# Building an antibody interface around an asparagine of a THUMP domain

An asparagine on a target helix sits at the centre of this site, where all three heavy chain CDRs meet it, with tyrosines, a histidine and acidic residues nearby. The target is the THUMP domain of a probable tRNA sulfurtransferase from Lactobacillus delbrueckii subsp. bulgaricus, and the binder is an antibody Fv. All structures and outcomes here are computed predictions, and none comes from an assay.

Target sequence: EPVNDRLKVVFGIQTYSPVIKTEKSLEAIEKTALELMQATYKAGMTFKVNTRRSDHKFIYDTNQLNQMVADYLYNHMEGLQAEMKHPDMVLLLEIRQDGAYISNQL

Starting Fv: VH: QVQLVQSGAEVKKPGASVKVSCKASGYSVTRHNIHWVRQAPGQGLEWMGYIHPKDGITKYAQNFQDRVTMTRDTSISTAYMELSRLRSDDTAVYYCARQDVLFGGAQAMSYWGQGTTVTVSS VL: DIVMSQSPSSLSASVGDRVTITCKSSQSLSNSGNLNKALAWYQQKPGKSPKLLIYWASNRASGVPDRFSGSGSGTDFTLTISSLQPEDFATYYCQQILSSYTFGQGTKLEIK

Here is the predicted structure of the unmutated complex.
């Protein structure tokens, strides 16, 4: 179930999307990430996936999640381009003990 | 070695359907879109669409939307393209091609099947 | 849909020649930073599957000889073969990889 209790809009330097809570499975994380990116991403922008894990027992490490989610998005979205140094958008994956929290910011 | 091996040549009559298979090996089949591209005799390459094998999500070129169905069976690492209501101008070589993942080729198609000739004649 | 136009449609050249093939898109294939242009080049020899040469307009695919280079941005792109070899006899295609993956109509290169 999506959770939007941390959404904030800050003009001028960053834009927040809703923070969406989902199950801690790769499938759920990928589908939620795709939905969020389809709602907010515009062709020609660059992106990066950034994972933070407070649940250190989660089956996938940070690098694995970054790559798998980026590849999933790359296969389902057209005009998607990665940039690691100065991306236009960062997709944040936060893996906690109680769930996965997914958001993006400019 | 990444390989895409396609089914053999087909001869069909107008109004029939054809289903071409593309068996993938040498990589994780669920991580890469499979595209279908055709080439009529003496003509250029024409993109038909893709399927993502993990979830079966497809996108079709507008000209084929009504007649093409792309499916897969991940248990045998095989993608399929079915074209229905065939016409003589569907005579072509049909290719499958694997889309690269991030940084490997940037949505370009690095690996191609050998092609399947489909001839549609009265 | 993004329309891709190649020129010339065909050409003849001699071994050792420098050959330039152009590709023009109906809309920009560059992002705002002019990085990672959404254009690929393929080589296809008679009876064979296409072979990826160039992705992101200027990056050579693995195993592609140094004599092949790509350049361009926005709507105008070029494939250059710096010193033509007999094995370069082929048809060359550009493809936009931004949306709907359309190909140019091809350029047939014949060796004199």
């Amino acid at each position: 179930e999506p959770v939007n209790d941390r959404l904030k809009v800050v003009f001028g330097i960053q834009t927040y999307s809703p923070v969406i809570k989902t199950e801690k499975s790769l499938e759920a994380i990928e589908k939620t990430a795709l939905e969020l990116m389809q709602a907010t991403y515009k062709a020609g922008m660059t992106f990066k996936v950034n994972t933070r894990r407070s649940d250190h027992k989660f089956i996938y490490d940070t690098n694995q999640l970054n790559q798998m989610v980026a590849d999933y998005l790359y296969n389902h979205m057209e005009g998607l381009q990665a940039e690691m140094k100065h991306p236009d958008m960062v997709l944040l994956l936060e893996i906690r003990q109680d769930g996965a929290y997914i958001s993006n910011q400019l | 070695q990444v390989q895409l091996v396609q089914s053999g040549a087909e001869v069909k009559k107008p109004g029939a359907s054809v289903k071409v298979s593309c068996k993938a090996s040498g990589y994780s089949v669920t991580r890469h879109n499979i595209h279908w591209v055709r080439q009529a005799p003496g003509q250029g390459l024409e993109w038909m669409g893709y399927i993502h094998p993990k979830d079966g999500i497809t996108k079709y070129a507008q000209n084929f939307q009504d007649r093409v169905t792309m499916t897969r069976d991940t248990s045998i690492s095989t993608a399929y393209m079915e074209l229905s209501r065939l016409r003589s101008d569907d005579t072509a070589v049909y290719y499958c091609a694997r889309q690269d993942v991030l940084f490997g080729g940037a949505q370009a198609m690095s690996y191609w099947g050998q092609g399947t000739t489909v001839t549609v004649s009265s | 849909d993004i329309v891709m136009s190649q020129s010339p449609s065909s050409l003849s050249a001699s071994v050792g020649d420098r050959v330039t093939i152009t590709c023009k898109s109906s809309q920009s294939l560059s992002n705002s930073g002019n990085l990672n242009k959404a254009l690929a080049w393929y080589q296809q020899k008679p009876g064979k599957s296409p072979k990826l040469l160039i992705y992101w307009a200027s990056n050579r695919a693995s195993g592609v000889p140094d004599r092949f280079s790509g350049s361009g941005s926005g709507t105008d792109f070029t494939l250059t073969i710096s010193s033509l070899q007999p094995e370069d006899f082929a048809t060359y295609y550009c493809q936009q990889i931004l949306s709907s993956y359309t190909f140019g109509q091809g350029t047939k290169l014949e060796i004199k």

Numbering runs sequentially along each chain and follows no antibody scheme. Binder residues are marked heavy or light, and all others belong to the target. Each step is compared with the parent sequence, the best design so far, and substitutions carry forward only where stated.

## 1. Heavy 31 and 106, light 100

This step changes heavy arginine 31 to lysine, heavy alanine 106 to leucine and light serine 100 to asparagine. The CDR-H1 arginine forms a salt bridge with Asp71 and a backbone hydrogen bond to Asn75, the CDR-H3 alanine grazes Tyr74, and the CDR-L3 serine's backbone bonds to Glu78.

Computed binding goes down. The variant cannot be placed reliably, and no single substitution can be blamed.

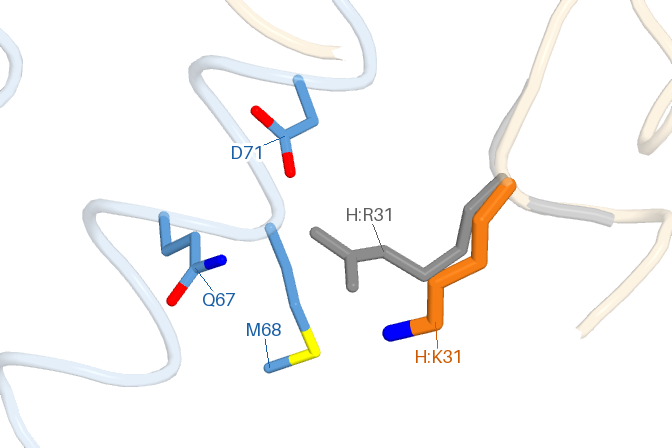
Heavy arginine 31 to lysine, overlaid on the parent pose near Gln67, Met68 and Asp71, with the old side chain gray, the new one orange and target residues blue. These views use one predicted model apiece and draw its polar contacts as dashes; the text follows the consensus of the predictions, so the two can differ.

## 2. Heavy 107

Heavy glutamine 107 to arginine replaces a CDR-H3 residue resting against Tyr74.

The substitution is expected to reduce affinity. No dependable structure emerges, but a longer, charged side chain may fit poorly beside that ring.

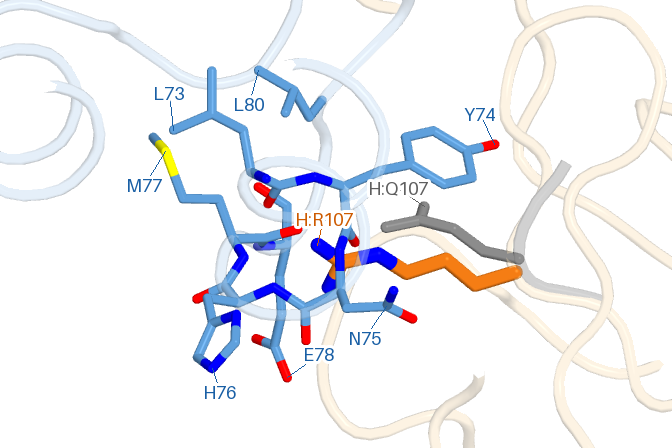
Heavy glutamine 107 to arginine, overlaid on the parent pose near Tyr74, Met77 and Glu78.

## 3. Heavy 57 and 106

Heavy isoleucine 57 to proline comes with heavy alanine 106 to leucine. The isoleucine, in CDR-H2, lies against His76, while the alanine skims Tyr74.

The predicted loss is large, and the binding geometry is uncertain. Proline may distort CDR-H2, or leucine may crowd the target.

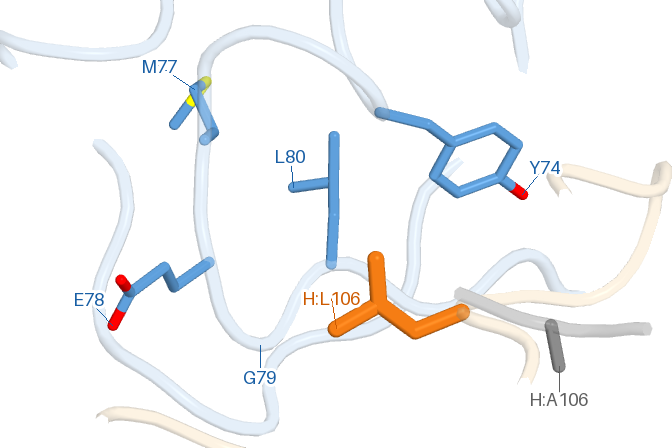
Heavy alanine 106 to leucine, with Tyr74, Met77 and Leu80.

## 4. Heavy 50 and 52, light 32

The substitutions are heavy tyrosine 50 to serine, heavy histidine 52 to aspartate and light serine 32 to arginine. In CDR-H2, the tyrosine brushes Asn75, His76 and Glu78, and the histidine sits against Tyr72, Asn75 and His76. The CDR-L1 serine just reaches Gly44 and Asp88.

Together they are predicted to destabilize the complex greatly. The new contacts are unclear, though stripping both rings from CDR-H2 plausibly costs packing against the helix.

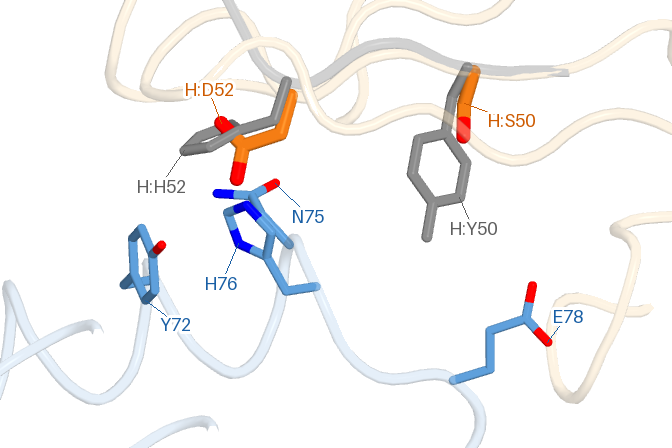
Heavy histidine 52 to aspartate and heavy tyrosine 50 to serine, overlaid on the parent pose near Tyr72, Asn75, His76 and Glu78.

## 5. Heavy 52

Heavy histidine 52 to tyrosine exchanges the ring facing Tyr72, Asn75 and His76.

Computed binding goes up sharply, and this becomes the parent sequence. The Fv repositions, with heavy Tyr52 against Asn75. Heavy Asn33 and heavy Tyr50 gain hydrogen bonds to Asn75, as does heavy Gln99 to Tyr74, while backbone-mediated bonds from heavy Arg31 and heavy Asn33 to Asn75 disappear. The larger ring probably supports a better seating on the helix.

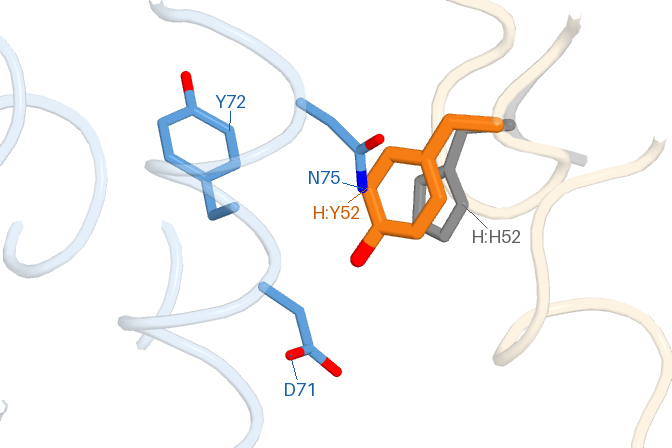
Heavy histidine 52 to tyrosine near Asp71, Tyr72 and Asn75, with the old binder overlaid on the new pose.

## 6. Heavy 52

Heavy tyrosine 52 to leucine swaps the ring against Asn75 for a branched aliphatic group.

A large predicted loss follows, with no trustworthy pose. Hydrophobicity alone seems insufficient here, so the flat ring or its hydroxyl may matter.

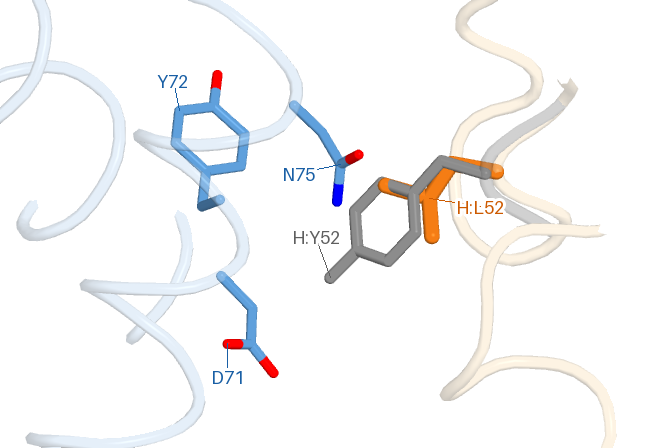
Heavy tyrosine 52 to leucine, overlaid on the parent pose near Asp71, Tyr72 and Asn75.

## 7. Heavy 105

Heavy glycine 105 to phenylalanine adds a ring where CDR-H3 only grazes Ala82.

This is expected to reduce affinity. The ring lies against Ala82, Glu83 and Met84, and contacts appear elsewhere, including a salt bridge from heavy Arg31 to Glu30. However, heavy Tyr50 loses its bond to Asn75, and heavy Phe103 trades Met84 for Asn63. The added packing apparently fails to pay for the rearrangement.

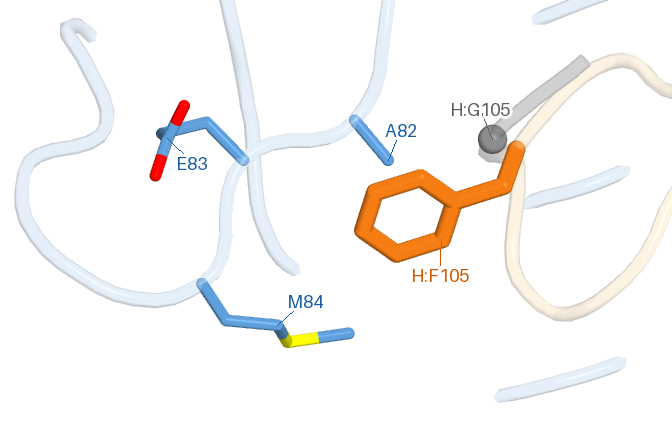
Heavy glycine 105 to phenylalanine, with Ala82, Glu83 and Met84.

## 8. Heavy 52, light 31 and 36

Heavy tyrosine 52 to proline joins light asparagine 31 to leucine and light asparagine 36 to serine. The tyrosine contacts Asn75. In CDR-L1, light Asn31 hydrogen bonds to Gln81, and light Asn36 has no lasting contact.

Computed binding goes down steeply, leaving the pose unresolved. Losing the tyrosine could suffice, judging by step 6, but the light chain changes may contribute.

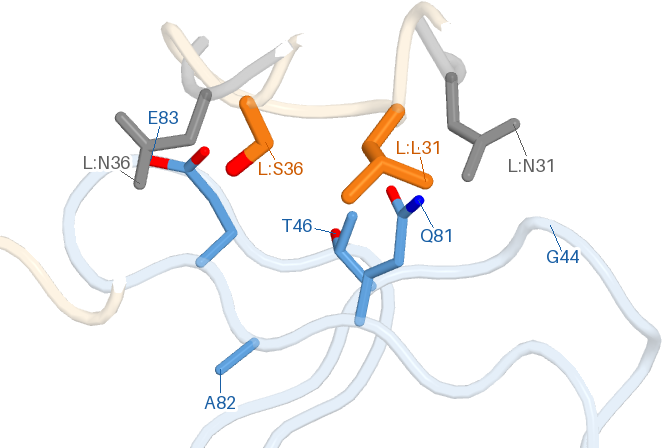
Light asparagine 31 to leucine and light asparagine 36 to serine, overlaid on the parent pose near Gly44, Thr46 and Gln81.

## 9. Heavy 57 and 101

This step pairs heavy isoleucine 57 to valine with heavy valine 101 to isoleucine. The former position touches His76. The latter, in CDR-H3, meets Asp71 and Tyr74 and bonds to Gln67 through its backbone.

The pair is expected to enhance affinity and enters the parent sequence. Both positions keep their contacts, and heavy Phe103 gains packing against Asn63. A finer steric fit is plausible, though neither substitution can take the credit alone.

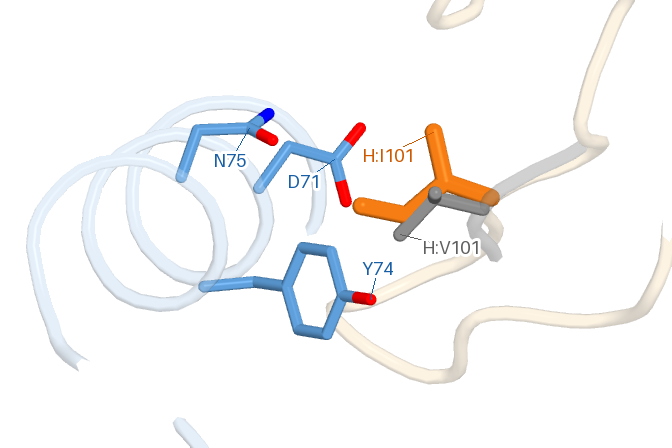
Heavy valine 101 to isoleucine, with Asp71, Tyr74 and Asn75.

## 10. Heavy 52, 54 and 104

Here the changes are heavy tyrosine 52 to histidine, heavy lysine 54 to leucine and heavy glycine 104 to glutamine. The tyrosine meets Asn75, the CDR-H2 lysine forms a salt bridge with Glu30, and the CDR-H3 glycine's backbone bonds to Asp71.

The result is a large predicted loss without a reliable structure. Reversing step 5 is a likely contributor, although it is not isolated.

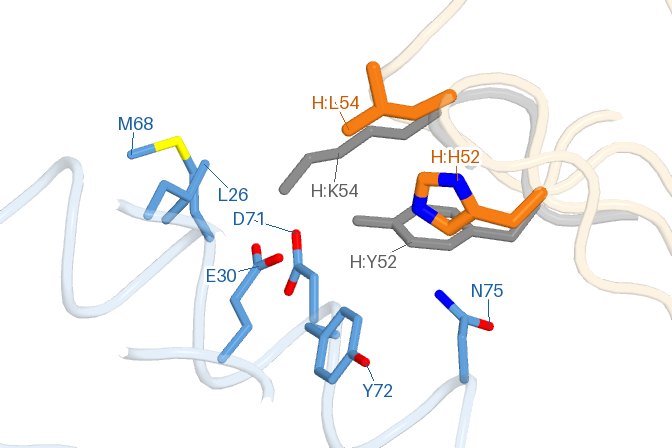
Heavy tyrosine 52 to histidine and heavy lysine 54 to leucine, overlaid on the parent pose near Glu30, Tyr72 and Asn75.

## 11. Heavy 59, light 98

Heavy lysine 59 to asparagine accompanies light leucine 98 to glutamine. The CDR-H2 lysine lies along Glu78 and bonds to the Met77 backbone, while the CDR-L3 leucine rests on Gln81.

These are predicted to destabilize the complex severely. Heavy Asn59 holds no persistent contact, light Gln98 only brushes Gln81, and heavy Ile101 loses its bond to Gln67. The lysine's reach, the leucine's nonpolar surface or both seem important.

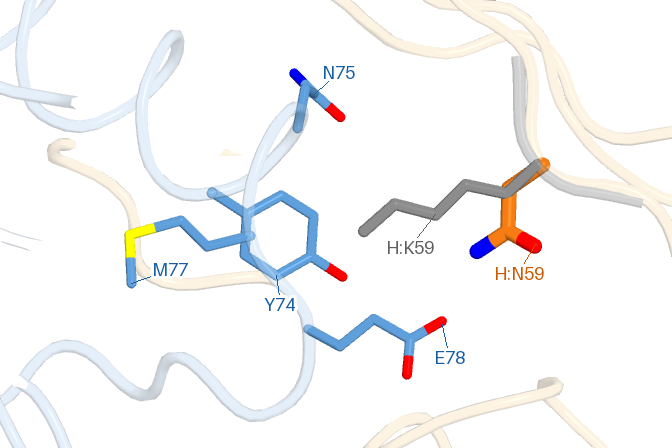
Heavy lysine 59 to asparagine, with Met77 and Glu78.

## 12. Heavy 109

Heavy methionine 109 to leucine alters a CDR-H3 residue with no sustained target contact.

Computed binding is essentially unchanged, and the parent sequence stays. Leucine does not engage the target either, which may explain the tolerance.

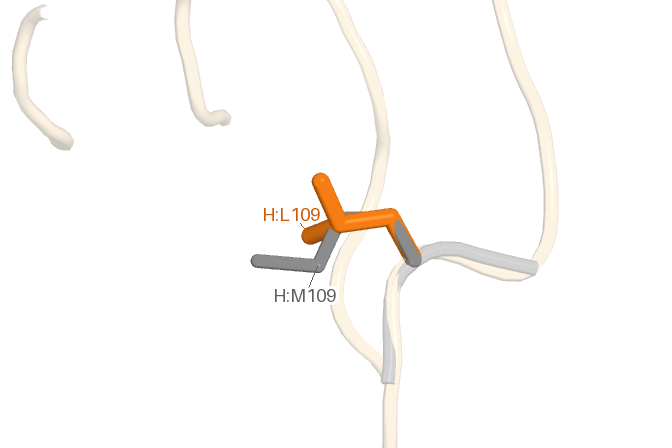
Heavy methionine 109 to leucine, with no target residue near enough to draw.

## 13. Heavy 55 and 105

Heavy aspartate 55 to serine is combined with heavy glycine 105 to phenylalanine. The CDR-H2 aspartate hydrogen bonds to His76, and the glycine skims Ala82.

Affinity is expected to fall greatly, and the contacts are uncertain. Phenylalanine alone costs less in step 7, on an earlier parent, which suggests that the serine adds to the damage.

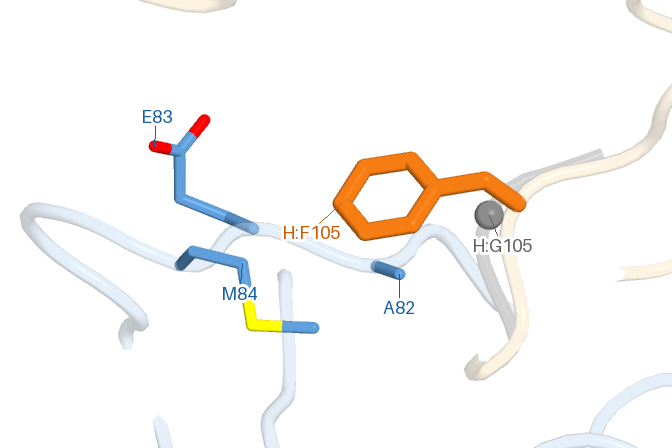
Heavy glycine 105 to phenylalanine, beside Ala82, Glu83 and Met84.

## 14. Heavy 52

Heavy tyrosine 52 to serine keeps a hydroxyl but removes the ring against Asn75.

Computed binding goes down sharply. No pose is convincing, but serine is presumably too short to replace the tyrosine's packing.

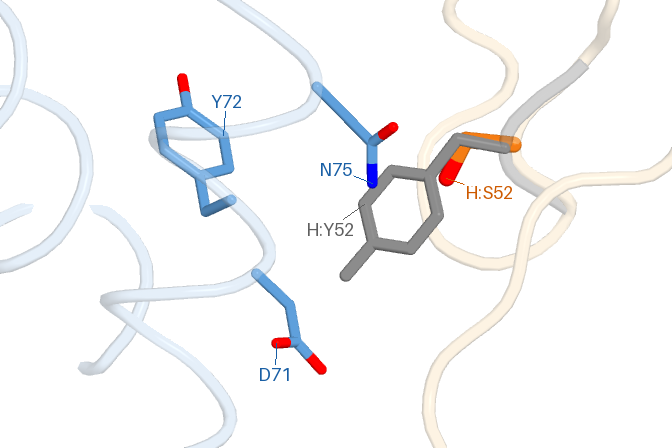
Heavy tyrosine 52 to serine, overlaid on the parent pose near Asp71, Tyr72 and Asn75.

## 15. Heavy 55

Heavy aspartate 55 to glutamine makes the hydrogen bond partner of His76 longer and neutral.

This alone brings a large predicted loss. Without a dependable structure the cause is tentative, but His76 may favor a short carboxylate, which also fits step 13.

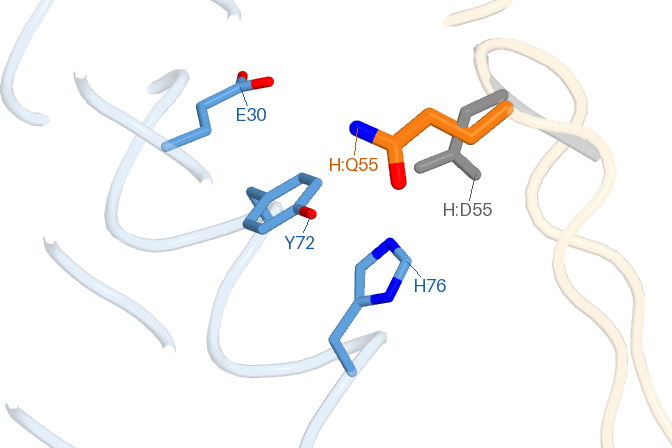
Heavy aspartate 55 to glutamine, overlaid on the parent pose near Glu30, Tyr72 and His76.

## 16. Heavy 103

Heavy phenylalanine 103 to arginine replaces a CDR-H3 residue that lies across Asn63, Asn66 and Gln67 and makes backbone hydrogen bonds to Gln67 and Asp71.

It is predicted to destabilize the complex strongly. Arginine finds no lasting partner, and the Fv moves. Heavy Arg31 gains a salt bridge to Glu30 and heavy Asn33 rearranges its bonds to Asn75, but heavy Tyr50 loses its bond to Asn75 and heavy Ile101 its bond to Gln67. The ring probably anchors CDR-H3 in this parent.

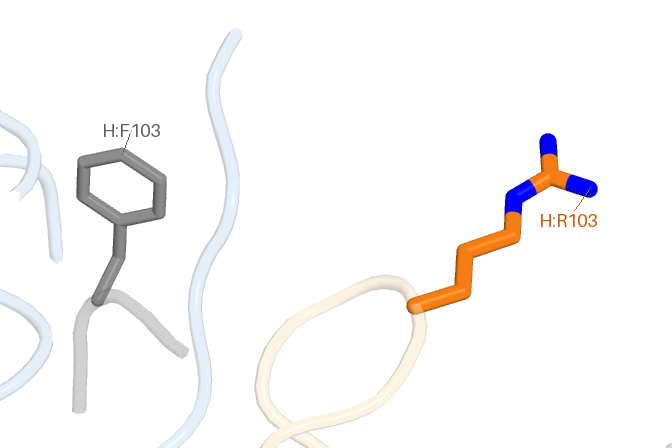
Heavy phenylalanine 103 to arginine, with the old binder overlaid on the new pose and no target residue near enough to draw.

## 17. Heavy 54, 108 and 109

This step changes heavy lysine 54 to glycine, heavy alanine 108 to threonine and heavy methionine 109 to leucine. The lysine pairs with Glu30, while neither CDR-H3 residue consistently touches the target.

Computed binding goes up, and all three are kept. None of the new residues holds a target contact, but the Fv settles differently. Heavy Arg31 now reaches Glu30 and the Met68 backbone, and heavy Asn33 gains a backbone bond to Asn75. Heavy Tyr50 loses its bond to Asn75, and heavy Ile101 releases Gln67 and Asp71. The benefit may come through loop shape. Since the leucine alone is neutral in step 12, the glycine, the threonine or the combination is probably responsible.

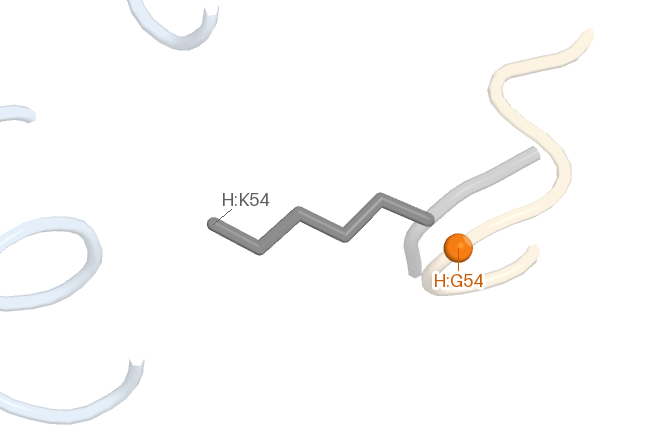
Heavy lysine 54 to glycine, with the old binder overlaid on the new pose and no target residue near enough to draw.

## What the predictions favor

The best design is that of step 17, a large predicted gain over the start with a confidently modelled interface. Its changes are all in the heavy chain: Tyr52, Gly54, Val57, Ile101, Thr108 and Leu109.

Final Fv: VH: QVQLVQSGAEVKKPGASVKVSCKASGYSVTRHNIHWVRQAPGQGLEWMGYIYPGDGVTKYAQNFQDRVTMTRDTSISTAYMELSRLRSDDTAVYYCARQDILFGGAQTLSYWGQGTTVTVSS VL: DIVMSQSPSSLSASVGDRVTITCKSSQSLSNSGNLNKALAWYQQKPGKSPKLLIYWASNRASGVPDRFSGSGSGTDFTLTISSLQPEDFATYYCQQILSSYTFGQGTKLEIK

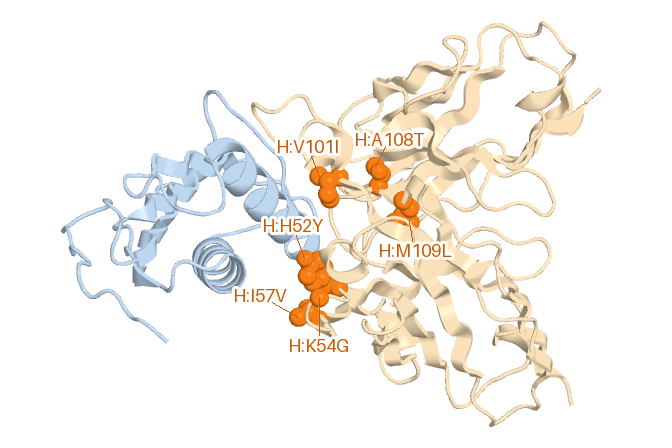
The whole final complex, with the target pale blue, the binder pale orange and side chains that differ from the start as orange spheres.

At the helix, the predictions favor tyrosine at heavy 52, covering Tyr72, Asn75 and His76, and aspartate at heavy 55, bonding to His76. Heavy Asn33 and heavy Gln99 supply amides around Asn75, although neither is varied. Heavy Ile101 gives Tyr74 a nonpolar partner, neutral heavy Gln107 bonds to the backbone of Tyr74, Met77 and Gly79, and heavy Arg31 offers Glu30 a positive charge.

In the adjoining target loop, Glu78 takes a salt bridge from heavy Lys59, packing from heavy Tyr50 and light Tyr101, and hydrogen bonds from heavy Tyr50, light Ser99 and the light Ser100 backbone. Light Leu98 rests on Ala43 and pairs backbones with Gly79.

The predictions disfavor leucine, serine or histidine at heavy 52, glutamine at heavy 55, phenylalanine at heavy 105, and arginine at heavy 103 or 107. Overall, they reward a close fit around Asn75 more than added bulk or positive charge in CDR-H3.